# Side-chain changes in a minibinder against an immunity protein

The target was a contact-dependent growth inhibition system immunity protein from Nocardiopsaceae.

Target sequence, possibly a single domain: METPEEKYKNLSYLFNCYLHQDWTIEGENLSEVFDSSQALQNLSGGIQREAETLLAEEYDNQFLDDIFFGQWGAGYEPEADGLDDWQHVLKEIVRYCDRYTEVE

Starting minibinder sequence: SRRRHRSRIKASELREFVEELKEKGALSPKSAEYFKRRAEEAVRDPAELYQSVRNLRMAVIILGDGELLRLVAALLEEAKRALEAELAEERRRQ

Predicted starting complex, target first:
């Protein structure tokens, strides 16, 4: 069976390798982190698709907390972008990724 | 005594692994520096090493490099072995 890292590999990569415990070395918020890395910009389509898929699963906040903080070791918190929870963070990720895909 | 519980992974080997991920475009220079810095601390603590290798595994998955996938799996197994050995030794001392 596929693990969350395997199913959501691009999203997991974002958090494991950029939004880790010292994530502010890359930027002050999600937008700046995306803007700082060509690798993330190149993966924006995959990140967006995975964020949309995760939102479509309709997991509650507790489950998303366990994924992001527990499994992916996020140092980033929704408050860094003034957001209430991980569902709002996922929606913002989808919106930011539109900037780099520009495809309907 | 601390040396007897450490993994067989050297900090230089872990830093070389991180540098290769950076050179292949899987880590930004700043992210690579973070993991290199963490690697120095991690070789002294199997739990920290395990976490660092777990993080880096995602960069390997993104690359899709079969040889690096086998390497990172071996690194994870060694980190787990060292952690389990440390915990078993602590239990024997009690």
């Amino acid at each position: 069976m596929e693990t969350p890292e395997e199913k959501y590999k691009n999203l997991s990569y974002l958090f494991n390798c950029y939004l880790h415990q010292d994530w502010t070395i890359e930027g002050e918020n999600l937008s700046e982190v995306f803007d700082s890395s060509q690798a993330l910009q190149n993966l924006s389509g995959g990140i967006q698709r995975e964020a949309e898929t995760l939102l479509a699963e309709e997991y509650d906040n507790q489950f998303l907390d366990d994924i992001f903080f527990g499994q992916w070791g996020a140092g980033y918190e929704p408050e860094a972008d003034g957001l209430d929870d991980w569902q709002h963070v996922l929606k913002e990720i989808v919106r930011y990724c539109d900037r780099y895909t520009e495809v309907e | 005594s601390r040396r007897r519980h450490r993994s067989r992974i050297k900090a230089s080997e872990l830093r070389e692994f991180v540098e290769e991920l950076k050179e292949k475009g899987a880590l930004s220079p700043k992210s690579a520096e973070y993991f290199k810095r963490r690697a120095e601390e991690a070789v002294r603590d199997p739990a920290e090493l395990y976490q660092s290798v777990r993080n880096l595994r995602m960069a390997v998955i993104i690359l899709g490099d079969g040889e690096l996938l086998r390497l990172v799996a071996a690194l994870l197994e060694e980190a787990k072995r060292a952690l389990e050995a440390e915990l078993a030794e602590e239990r024997r001392r009690q």

However plausible, all structures and binding effects described here were computed rather than measured.

## Round 1: K to L at position 30, R to H at 37, M to Y at 58

The prediction for these three changes was unfavorable to binding, so the starting design remained the reference. Binder L30 lost the lysine's hydrogen bond to the backbone of target I25, and H37 lost the salt bridge to target D22. In helix 3, binder M58 had lain against target E5, K9, S12, Y13 and N16, whereas the stiffer tyrosine kept only S12 and N16. Any of these losses could have contributed.

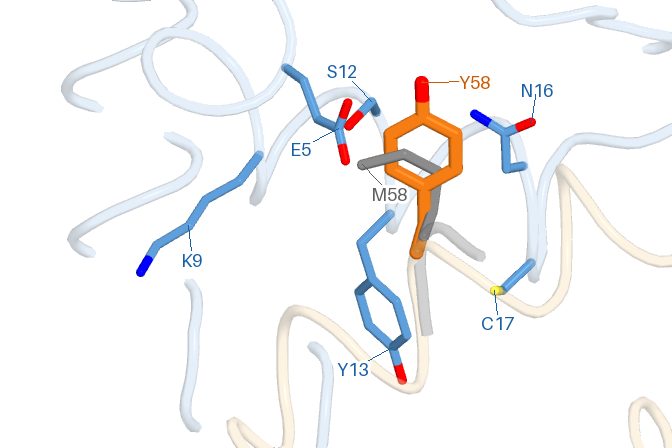
M to Y at position 58, with the old side chain gray, the new one orange and target residues, including K9, S12 and N16, blue. Dashes in these pictures mark polar contacts in a single prediction; the text counts only contacts that most of the models share.

## Round 2: L to M at position 27, S to H at 31, R to W at 37

Basically, these changes pushed predicted binding downward. Binder H31 gained packing against target Y18, I25 and E26, but M27 only grazed target C17, where leucine had rested, and W37 gave up the salt bridge to target D22. The losses apparently outweighed the added contact.

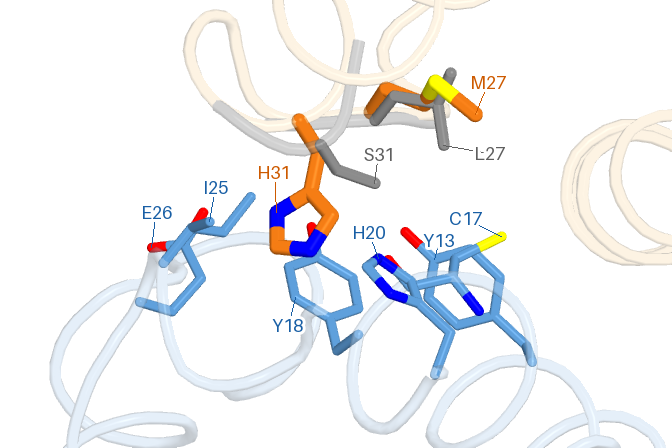
S to H at position 31 and L to M at 27, with target C17, Y18, I25 and E26.

## Round 3: A to G at position 26, E to A at 48

Predicted target engagement improved with this pair, which entered the reference. Binder loop residue 26 kept its backbone hydrogen bond to target Y13, and position 48, in helix 3, made no lasting target contact before or after. The contacts did not explain the gain.

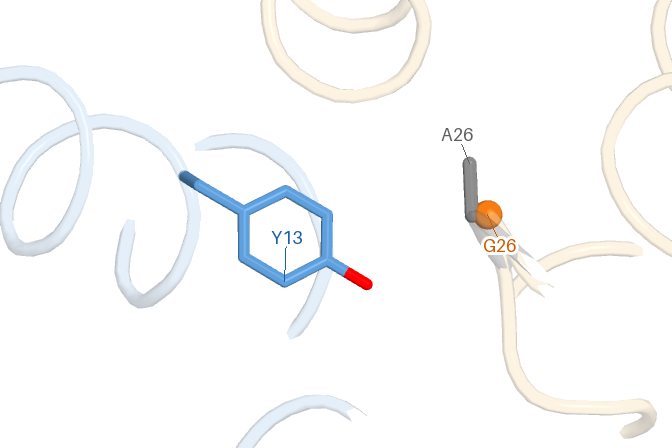
A to G at position 26, beside target Y13.

## Round 4: S to E at position 28

The computed effect of this loop change on binding was unfavorable. Binder S28 had hydrogen-bonded to target E26; glutamate bonded instead to target S37 and the backbone of Q38 and A39. A small hydroxyl probably suited the acidic E26 better than another negative charge did.

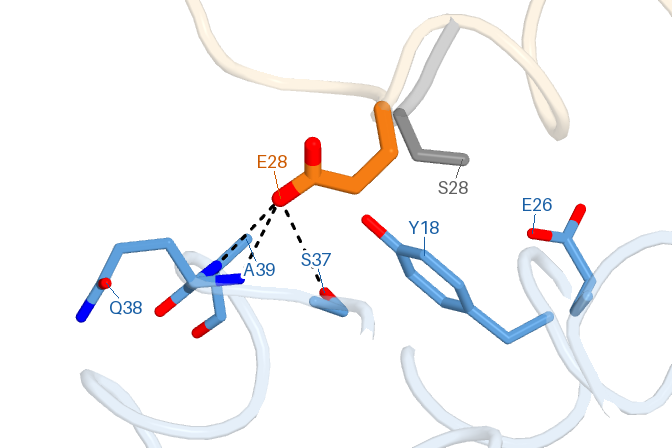
S to E at position 28, with target Y18, E26, S37, Q38 and A39.

## Round 5: I to L at position 62

This change pushed predicted binding sharply downward. Binder I62, in helix 3, had touched target K9, N10, Y13 and L43, but leucine kept only K9 and Y13. Binder M58 also lost its packing against target K9, S12 and Y13. Since the two isomers are similarly hydrophobic, the position of the branch probably mattered.

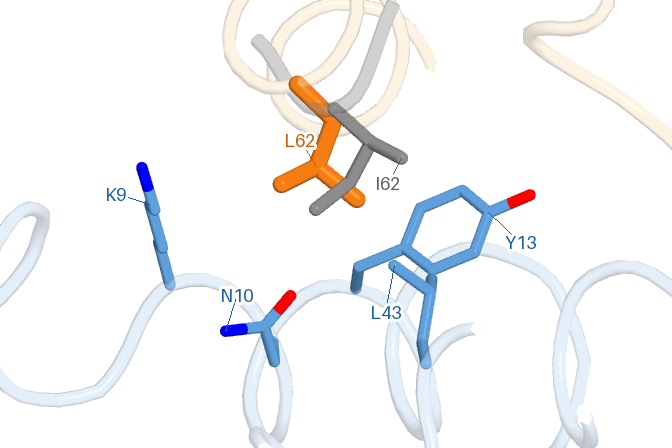
I to L at position 62, with target K9, N10, Y13 and L43.

## Round 6: N to Y at position 55

With tyrosine here, modelled engagement was comparable to the reference, and the change was not kept. Both side chains rested against target N16 from helix 3, so the larger ring found no additional partner.

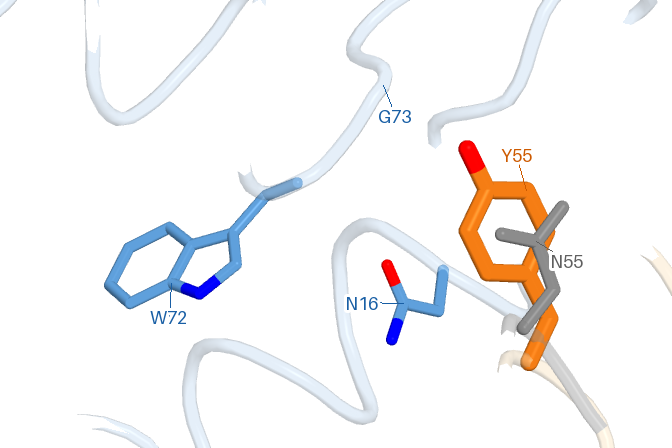
N to Y at position 55, with target N16, W72 and G73.

## Round 7: N to Q at position 55

Glutamine had a favorable predicted effect on binding and was carried forward. It kept the packing against target N16 and added a hydrogen bond to that residue's backbone, plausibly because an extra methylene brought the amide within reach. Elsewhere, binder S31 gained a hydrogen bond to target E26, and binder F35 shifted from target C17 to H20.

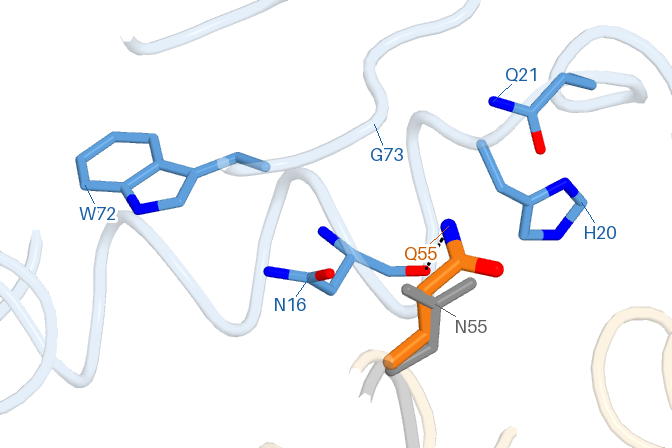
N to Q at position 55, with target N16, H20 and G73.

## Round 8: F to L at position 17, R to G at 44, E to F at 86

Together, these changes moved predicted binding upward and joined the reference. They lay in helix 1, a loop and helix 4, respectively, and none held a steady target contact before or after. Binder F35 and R54 gained packing against target C17 and Q71, while binder M58 and I62 lost target Y13 and L43. The benefit was presumably indirect and could not be assigned to one change.

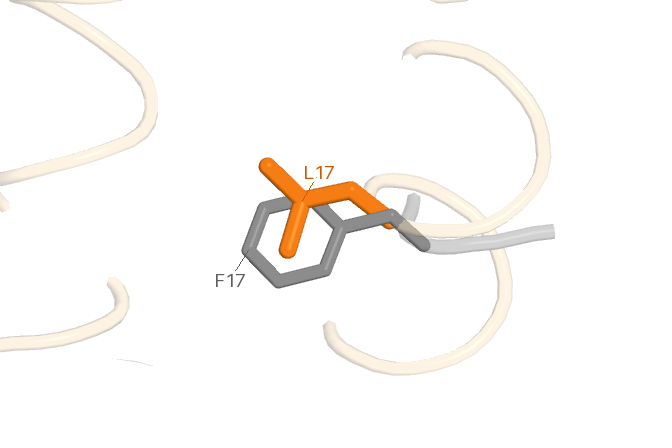
F to L at position 17, with no target residue near enough to draw.

## Round 9: Q to M at position 51, A to H at 59

The prediction for these helix 3 changes was strongly unfavorable to binding. Position 51 only brushed the target in either form. Binder A59 had rested on target Y13; histidine hydrogen-bonded to it and extended to C17 and Y18. Binder G26, L27 and S28 lost contacts with those same residues, suggesting that the ring crowded out their loop.

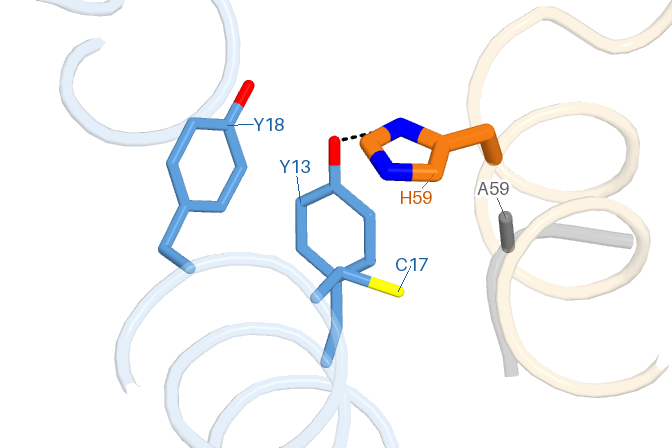
A to H at position 59, with target Y13, C17 and Y18.

## Round 10: L to F at position 27, Q to E at 55

Computed engagement fell far below the reference with this pair. Binder F27 still met target C17, but E55 lost the glutamine's hydrogen bonds to the backbone of target N16 and G73, probably because a carboxylate cannot donate to a carbonyl. Binder S31 also lost its bonds to target C17 and H20. Neither change was tested alone.

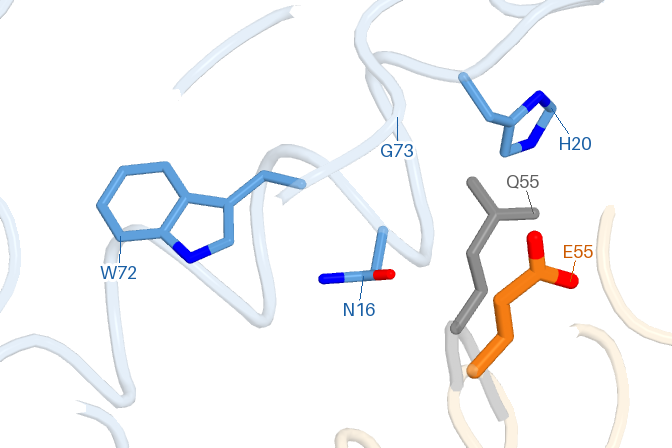
Q to E at position 55, with target N16, H20, W72 and G73.

## Round 11: Y to F at position 34, R to K at 54

Basically, these changes left predicted binding where it was, and neither was kept. Binder F34 preserved the packing against target H20 and D22 and added Q21. Binder K54 retained the hydrogen bond to the backbone of target Q71, though not the packing. Neither the hydroxyl nor the guanidinium appeared essential.

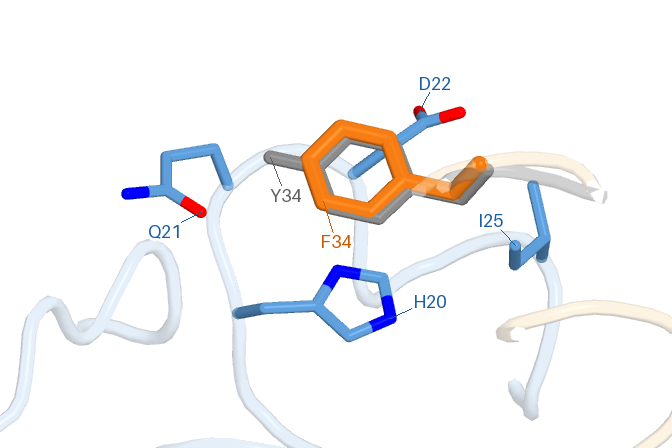
Y to F at position 34, with target H20, Q21, D22 and I25.

## Round 12: G to S at position 25, K to N at 30, I to A at 62

These changes greatly reduced predicted engagement relative to the reference. Binder position 25 stayed at the fringe of the interface, and N30 added a hydrogen bond to the backbone of target I25. Binder A62 kept target Y13 but lost K9 and N10, and binder G26 lost its bond to Y13. The shortened side chain at 62 was a likely contributor, though not isolated here.

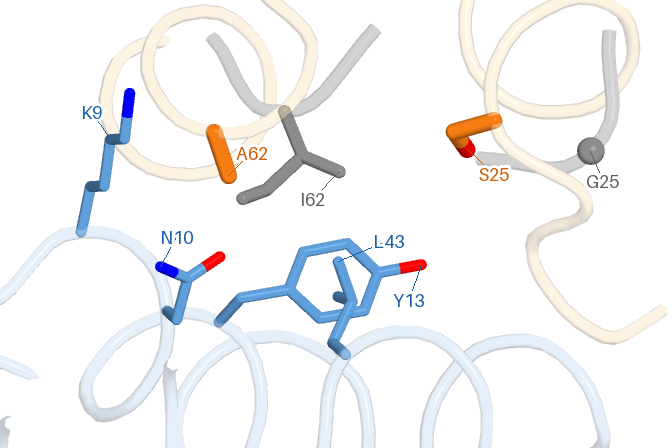
I to A at position 62 and G to S at 25, with target K9, N10, Y13 and L43.

## Round 13: G to A at position 26

The predicted effect of this reversal on binding was essentially null, and glycine stayed. The hydrogen bond to target Y13 came from the binder backbone and persisted with either residue. This hinted that the gain in round 3 owed more to position 48, although the design had since changed elsewhere.

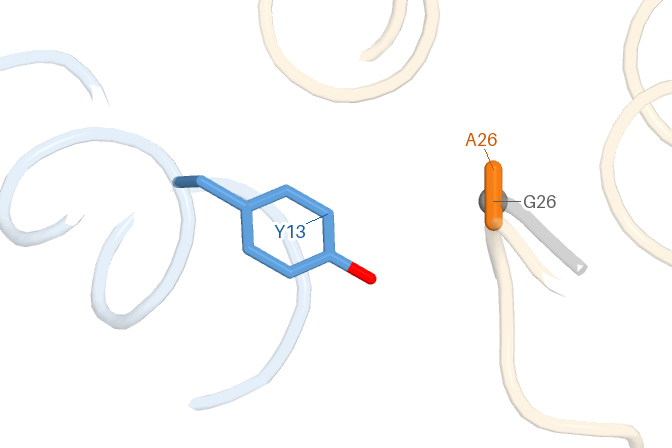
G to A at position 26, beside target Y13.

## Round 14: Y to F at position 34, F to Q at 35, I to M at 62

This combination drove modelled binding steeply downward. Binder F34 made the same contacts as in round 11, which pointed toward the other changes. Binder F35 had covered target C17 and H20, whereas the polar glutamine merely grazed N16. Binder M62 kept target K9 and Y13 but traded N10 for L43, while binder A59 and I61 lost their packing.

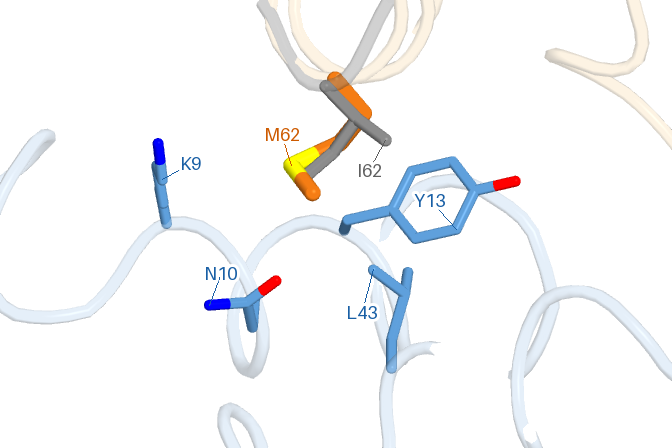
I to M at position 62, with target K9, N10, Y13 and L43.

## Round 15: A to I at position 59

With this single change, predicted engagement was far below the reference. Isoleucine kept target Y13 and also reached C17, but binder L27 lost C17 and binder F35 lost target H20. As in round 9, bulk at this position seemed to displace neighboring contacts, and new polar interactions elsewhere did not compensate.

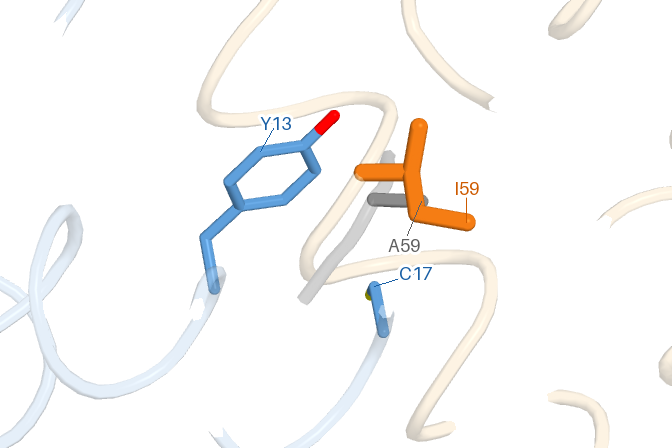
A to I at position 59, with target Y13 and C17.

## Round 16: Y to K at position 34, Q to R at 55

The computed effect of this pair on binding was about neutral, and the reference stood. Binder R55 preserved the hydrogen bonds to the backbone of target N16 and G73, consistent with a preference for a long donor. Binder K34 still lay against target H20 and D22, and both new residues bonded to target Q21. Lost packing by binder F35 and R54 may have offset these additions.

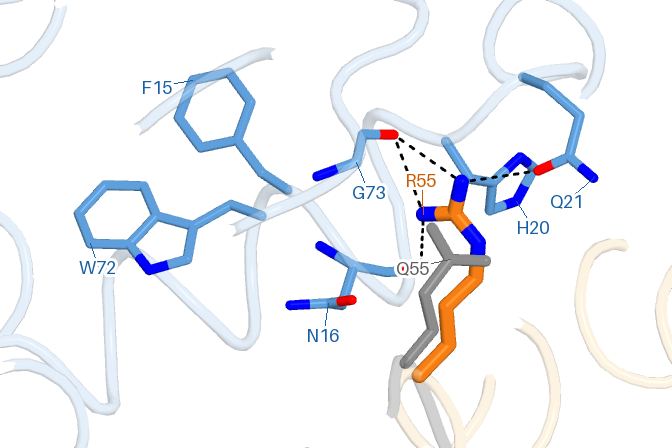
Q to R at position 55, with target N16, H20, Q21 and G73.

## Round 17: K to E at position 30, I to D at 61

Basically, these acidic replacements lowered predicted binding. Binder E30 still touched target I25 but brought a like charge close to target E26. Binder D61 largely lost the isoleucine's packing against target K9 and formed no salt bridge in exchange. Repulsion, lost nonpolar contact or both may have been responsible.

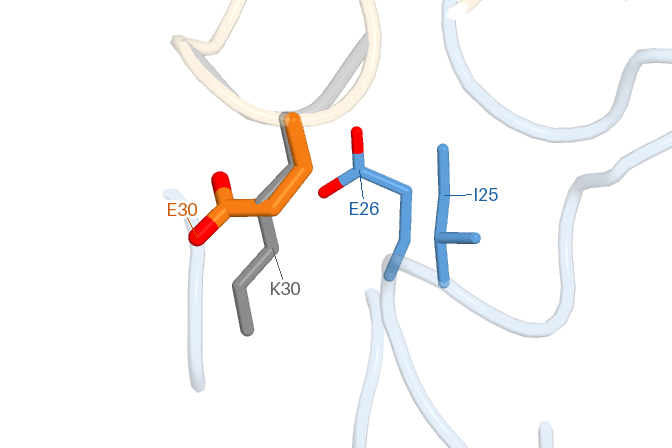
K to E at position 30, with target I25 and E26.

## Round 18: R to K at position 57, A to V at 59, I to Y at 62

Modelled engagement after these changes was greatly reduced relative to the reference. Binder K57 lost the salt bridge to target E5, perhaps for lack of reach. Binder V59 extended to target C17 while binder L27 again lost it, and Y62 exchanged target K9 and N10 for A39 and L43. Their separate costs could not be resolved.

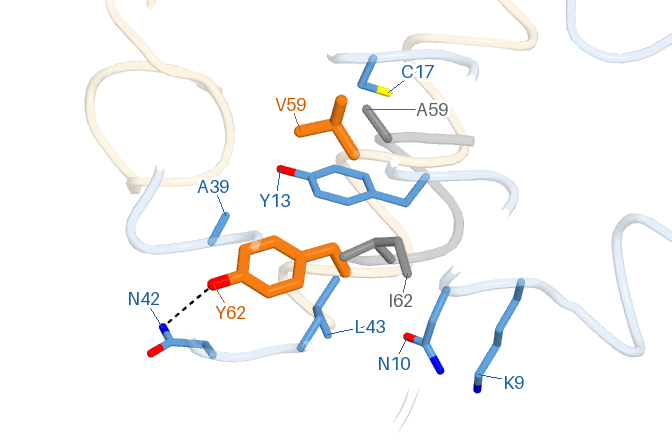
I to Y at position 62 and A to V at 59, with target K9, N10, Y13, C17, A39 and L43.

## The resulting design

The best design was the reference established in round 8, which was predicted to bind far better than the start. It carried F to L at position 17, A to G at 26, R to G at 44, E to A at 48, N to Q at 55 and E to F at 86.

Final sequence: SRRRHRSRIKASELRELVEELKEKGGLSPKSAEYFKRRAEEAVGDPAALYQSVRQLRMAVIILGDGELLRLVAALLEEAKRALEAFLAEERRRQ

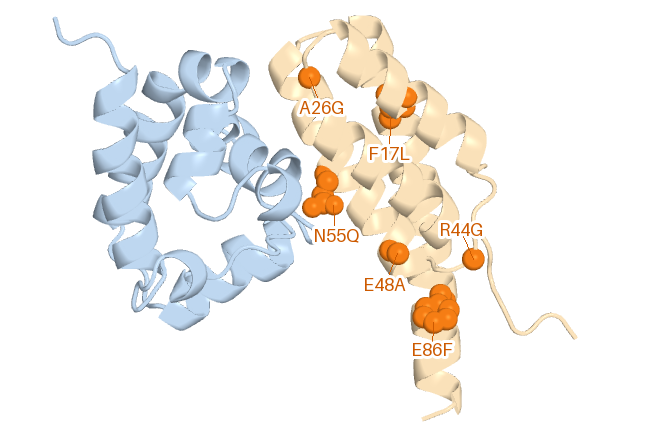
The whole final complex, with the target pale blue, the binder pale orange and side chains that differ from the start as orange spheres.

## What the predictions favored

In binder helix 3, the predictions favored close shape matching around target Y13: isoleucine at 62, which also met target K9 and N10, and a small alanine at 59. Every design that replaced either fared far worse. Position 55 was best served by a long, flexible hydrogen-bond donor for the backbone of target N16 and G73, with glutamine preferred and arginine tolerated in combination. Binder M58 and I61 supplied nonpolar packing against target K9, and binder R54 bonded to the backbone of target Q71, as lysine also could.

In the loop and helix 2, the favored design kept binder L27 and F35 against target C17, and serines at 28 and 31 bonded to target E26, while positions 26 and 34 were more permissive. Binder R37 and R57 paired with target D22 and E5. Much of this support came from combined changes and was therefore less certain.

The predictions argued against bulk at binder position 59, reshaping 62 and glutamate at 28, and more tentatively against acidic residues at 30, 55 and 61. They generally favored preserving established contacts over adding new ones at their expense.